The target is an N-acetyltransferase domain-containing protein from Actinomycetes.

Target sequence: MVTFHATLRREWAADLTASQLYDLLRLRVDVFVVEQTCPYPELDGHDLEPATRHFWLEVEGRVLATLRLLEDAENSFRIGRVCTAADARGNGLSGRLLEAALAEVGSAQCVLDAQTQVAGFYASHGFVPEGDEFLEDGIPHITMRRAAVLSP

Starting binder: MSREEKKERVFRQYAKLLKEFAEENGITAESEEALFEAILKAKNTAELVAAILEVFGGDEEKYKEFNAYVSEKVEEEGLDNIYDYLAGILSR

Predicted structure:
Amino acid sequence: MVTFHATLRREWAADLTASQLYDLLRLRVDVFVVEQTCPYPELDGHDLEPATRHFWLEVEGRVLATLRLLEDAENSFRIGRVCTAADARGNGLSGRLLEAALAEVGSAQCVLDAQTQVAGFYASHGFVPEGDEFLEDGIPHITMRRAAVLSP
Amino acid sequence: MSREEKKERVFRQYAKLLKEFAEENGITAESEEALFEAILKAKNTAELVAAILEVFGGDEEKYKEFNAYVSEKVEEEGLDNIYDYLAGILSR
């Protein structure tokens, strides 16, 4: 197995340089809009909110995978915008990003909308399906939640 | 191994699971190679999902059962690389 030497980055939205933001968004648009042939407003207004965190993996300045962590309310998080560049897939990068984000979430609850074909990936990290499946752009999705852990 | 060779290897594993599930459920499906070619031909996630759903005649409950079957096999056999390719787009 070839080990990817990608460097993990994590930044608050306010601390991103313009170049970092541009590179993250370019990867997202390349995957979510161009590759998926799905024209929609991918920039949804949440990328620069004060509590928004961006995680990514890079090699020699090239962003290979990214994840956005939103804070919906106090102690309540949402993971989204999880993607990997086509030529970097198969190297466990999304798993590294998810683990990093969950370490920051800690004992707080976390929610996401998973495509059902990858629900097993999130299940292995403690997410549990919630509610009914729904279609988004012809693809079945399921909301998944990782419950808050109440420490005694 | 090149990017294309890794993708093909993973999609052959996926096609194998699809064929196995169809057989276990009494669903008539094309050969494993034909299923692999249909999966590989998909240009995006929507096409991939549609190709798999077509095997089940559009039966969304069978598609849901298949995803559970894949999850079971990934856990049992250490096939995590399937999700790495499907997980190129995990969540919007």

All structures here are computed rather than measured, so read every effect on binding as a prediction.

## Step 1: positions 44 and 64

Consider N to Q at position 44 with K to M at position 64, which together tend to worsen predicted binding. Binder Q44 repeats the old contacts with target Q36 and T37. M64 rests against target T116, E133 and I142, but removing the lysine's charge beside acidic E133 may be costly. The starting design remains the current lead.

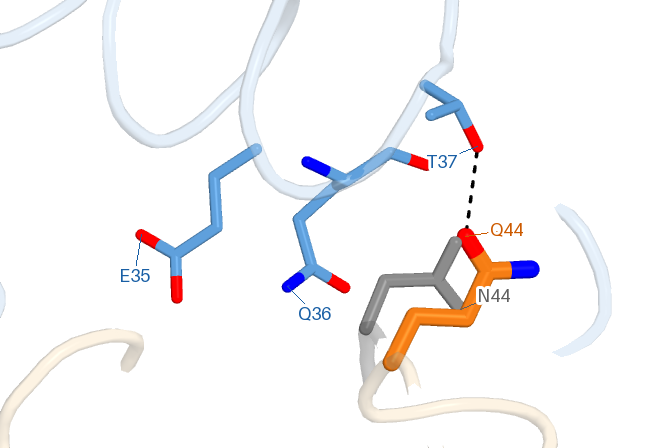
N to Q at binder position 44 beside target E35, Q36 and T37, with the old side chain gray, the new one orange and target residues blue. The close-ups each come from a single predicted structure, whose polar contacts are dashed; the description keeps to bonds found in a majority of the models.

## Step 2: positions 46 and 89

As a result of A to K at position 46 and I to G at position 89, predicted affinity is gained. Binder K46 keeps alanine's contact with target I139 and reaches the backbone of T37. In the binder's tail, G89 gives up isoleucine's contacts with target V31, F32 and Q36 but makes a backbone hydrogen bond to Q115, perhaps helped by glycine's flexibility. Both substitutions carry forward.

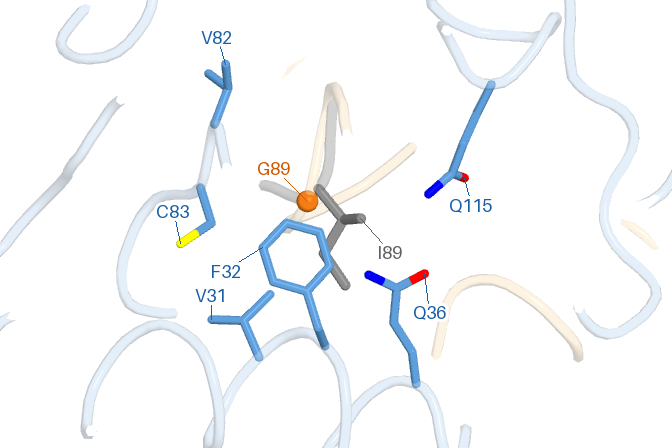
I to G at binder position 89, with target V31, F32, Q36 and Q115.

## Step 3: positions 49 and 83

Flag on V to L at position 49 and Y to K at position 83: a possible large affinity loss in the model. No reliable bound arrangement emerges, and both are dropped. Binder V49 only grazes the target, whereas Y83 covers target V118, G120 and F121, a nonpolar patch that probably suits a ring better than a charge.

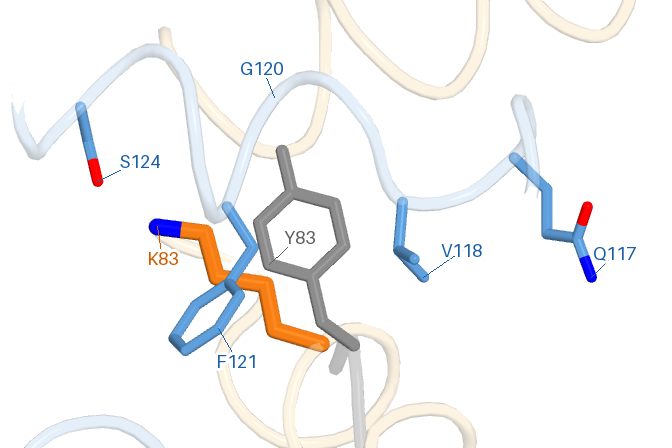
Y to K at binder position 83, with target V118, G120 and F121.

## Step 4: positions 84 and 90

Consider D to N at position 84 with L to R at position 90, which tend to worsen predicted binding sharply. The model cannot place this binder with confidence. In the current lead, D84 hydrogen-bonds to the backbone of target G90, and binder L90 nestles among target V82, V118, F121 and Y122. Burying arginine there is plausibly expensive, though either substitution could contribute. Neither is kept.

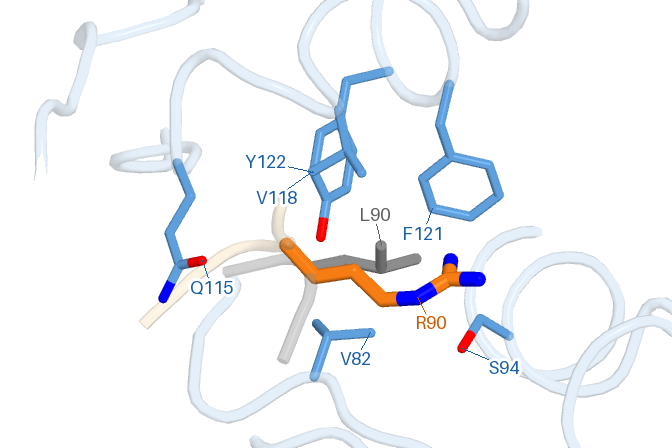
L to R at binder position 90, among target V82, V118, F121 and Y122.

## Step 5: positions 3 and 64

As a result of R to Q at position 3 and K to R at position 64, modeled affinity rises. Binder Q3 stays against target D87 and adds a hydrogen bond to the R89 backbone. Binder R64 turns a simple contact with target E133 into a salt bridge, and binder R92 pairs with target E136. This becomes the current lead.

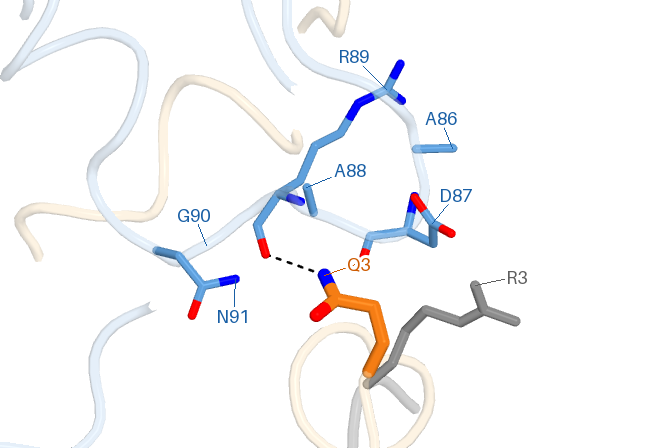
R to Q at binder position 3, near target D87 and R89.

## Step 6: positions 86 and 87

Flag on L to S at position 86 and A to N at position 87: a possible steep drop in predicted affinity. Binder N87 gains a hydrogen bond to target Q115, but binder G89 loses its own, and position 86 loses its backbone bond to target Q117. The pair may unsettle the start of the tail, and is discarded.

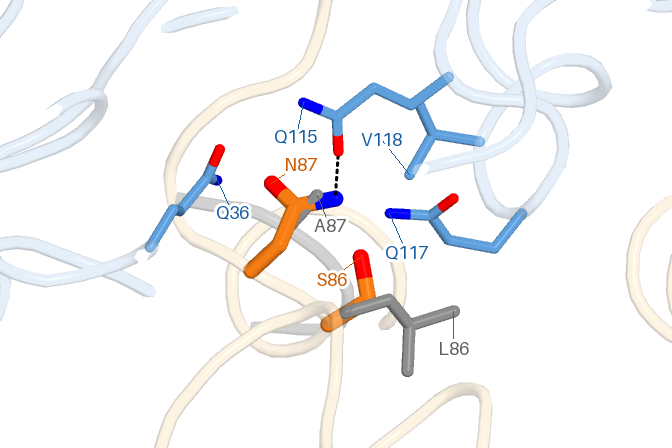
L to S at binder position 86 and A to N at position 87, near target Q115, Q117 and V118.

## Step 7: positions 86 and 91

Consider L to F at position 86 with S to N at position 91, which tend to weaken predicted binding greatly. No dependable complex is modeled. In the current lead, S91 pairs its backbone with target R81 and V82, touches Y122 and hydrogen-bonds to the D113 backbone. Asparagine may crowd that site, or phenylalanine may disturb binder L86's backbone bond to target Q117. Both are set aside.

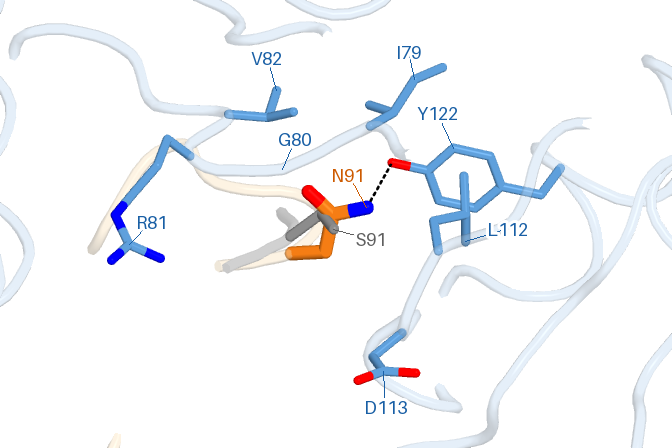
S to N at binder position 91, with target R81, V82, D113 and Y122.

## Step 8: positions 63 and 84

As a result of Y to W at position 63 and D to N at position 84, much predicted affinity is lost. Binder W63 engages target T116, Q117 and P140 more closely than tyrosine does. However, binder N84 lacks aspartate's bond to the target G90 backbone, and binder R92 loses its salt bridge with target E136. The echo of step 4 suggests that aspartate matters, without isolating it. The current lead stands.

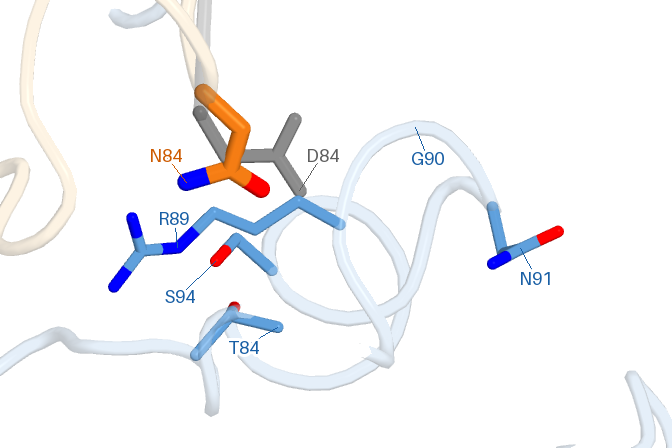
D to N at binder position 84, beside target R89, G90 and N91.

## Step 9: positions 2 and 45

Flag on S to T at position 2 and T to D at position 45: a possible affinity gain in the model. Binder position 2 has no lasting target contact either way. D45 leaves target I139 but hydrogen-bonds to both Q36 and Q115, where threonine bonds only to Q36. Linking these amides may outweigh repulsion from nearby target E35. Both substitutions are kept.

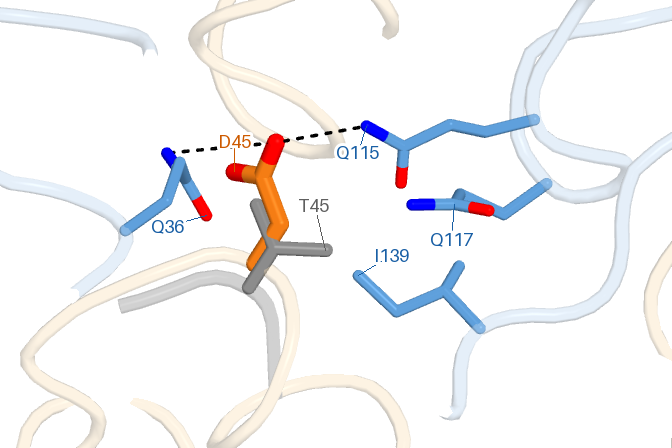
T to D at binder position 45, with target Q36, Q115 and I139.

## Step 10: positions 13, 63, 71 and 87

Consider Q to N at position 13, Y to R at position 63, S to A at position 71 and A to G at position 87, which together tend to improve predicted binding. Where tyrosine only skims the target, binder R63 hydrogen-bonds to target T116, lies against P140 and forms a salt bridge with E133. That is the likeliest explanation, since binder N13 makes no regular contact, A71 remains marginal and G87 loosens a contact with target V118. All four carry forward.

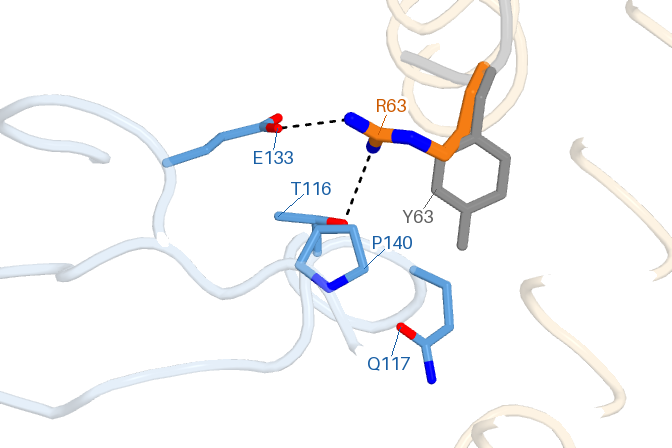
Y to R at binder position 63, with target T116, E133 and P140.

## Step 11: positions 63 and 64

As a result of R to I at position 63 and R to Q at position 64, computed affinity falls steeply. Binder I63 just brushes target T116, and Q64 touches target E133 without a charge to pair with it. The vanished salt bridges suggest that this patch favors positive charge. The arginines stay.

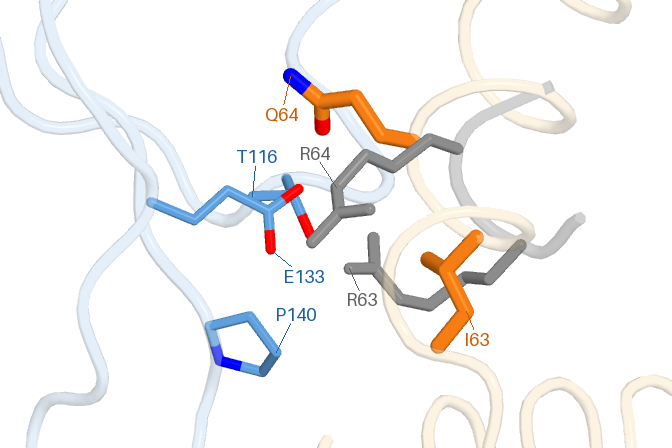
R to I at binder position 63 and R to Q at position 64, with target T116, E133 and P140.

## Step 12: positions 6 and 46

Flag on K to R at position 6 and K to F at position 46: a possible loss of predicted affinity. Binder R6 still meets target G90 but lacks lysine's hydrogen bond to N91. Binder F46 lies against target G138 and I139, giving up the salt bridge that the current lead makes with D137. Either loss could matter, and both lysines are retained.

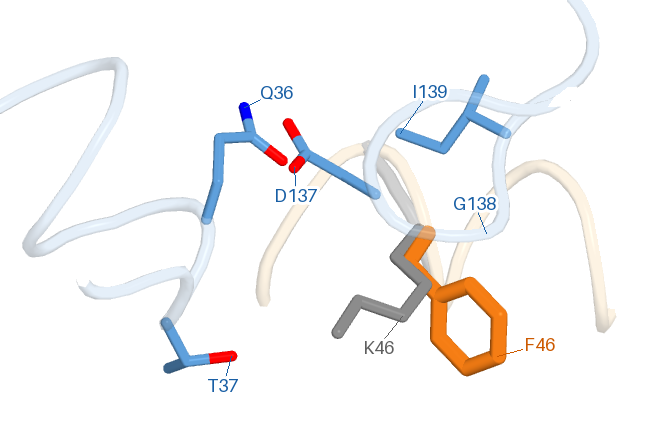
K to F at binder position 46, near target D137, G138 and I139.

## Step 13: positions 45 and 46

Consider D to N at position 45 with K to W at position 46, which tend to worsen modeled binding. Binder N45 preserves the hydrogen bonds to target Q36 and Q115 and removes the repulsion with E35. W46, however, touches target G138 in place of D137 and I139, so the missing salt bridge is again a suspect. Neither is adopted.

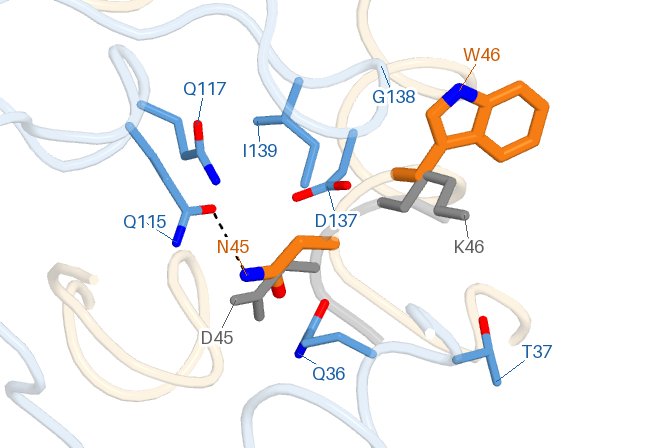
D to N at binder position 45 and K to W at position 46, with target Q36, Q115, D137 and I139.

## Step 14: positions 46 and 92

As a result of K to R at position 46 and R to P at position 92, predicted affinity is essentially neither gained nor lost. Binder R46 keeps the salt bridge to target D137 and adds hydrogen bonds to Q36 and T37. Binder P92 retains backbone pairing with target R81 but trades F32, Y40 and E136 for H141. The effects may cancel, and the current lead is unchanged.

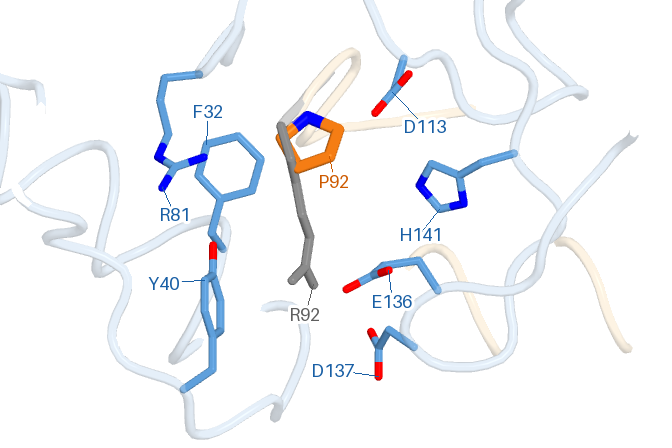
R to P at binder position 92, with target F32, Y40, R81, E136 and H141.

## Step 15: positions 3 and 6

Flag on Q to W at position 3 and K to T at position 6: a possible affinity loss in the model. Binder W3 rests against target D87, as glutamine does. T6 appears too short to maintain lysine's contacts with target G90 and N91. Both are dropped.

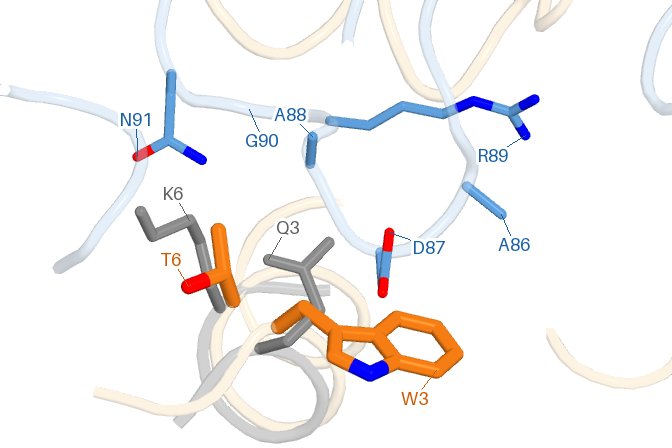
Q to W at binder position 3 and K to T at position 6, near target D87, G90 and N91.

## What the target favors

The best design is the one from step 10, which has a confidently modeled interface and is predicted to bind far better than the start.

Final binder: MTQEEKKERVFRNYAKLLKEFAEENGITAESEEALFEAILKAKNDKELVAAILEVFGGDEEKRREFNAYVAEKVEEEGLDNIYDYLGGGLSR

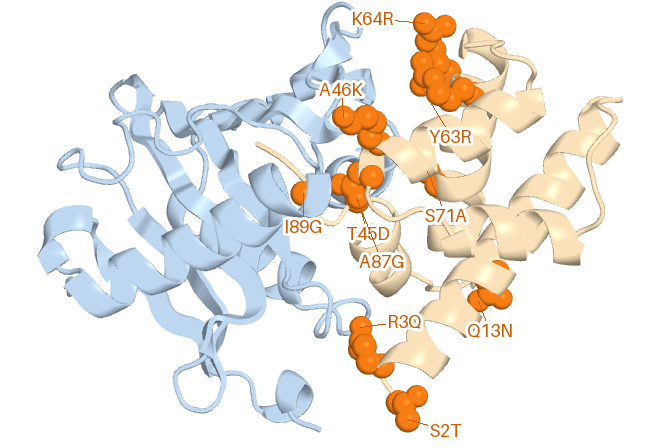
The whole final complex, with the target pale blue, the binder pale orange and side chains that differ from the start as orange spheres.

Substitutions always come in groups, so single-position preferences are inferences. The predictions favor a binder tail, positions 88 to 92, that pairs its backbone with target R81, V82 and T84, with glycine at 89, nonpolar L90 and small S91. Just before it, they favor Y83 over target V118 and F121, along with D84 and L86.

Around that core, they favor arginines at binder positions 63 and 64 for target E133, lysine or possibly arginine at 46 for target D137, and lysine at 6 for target N91. Binder position 45 suits a short polar side chain linking target Q36 and Q115. The modeled results argue against charges at binder positions 83 and 90, aromatic rings at 46, neutral replacements at 63, 64 and 84, and extra bulk at 91.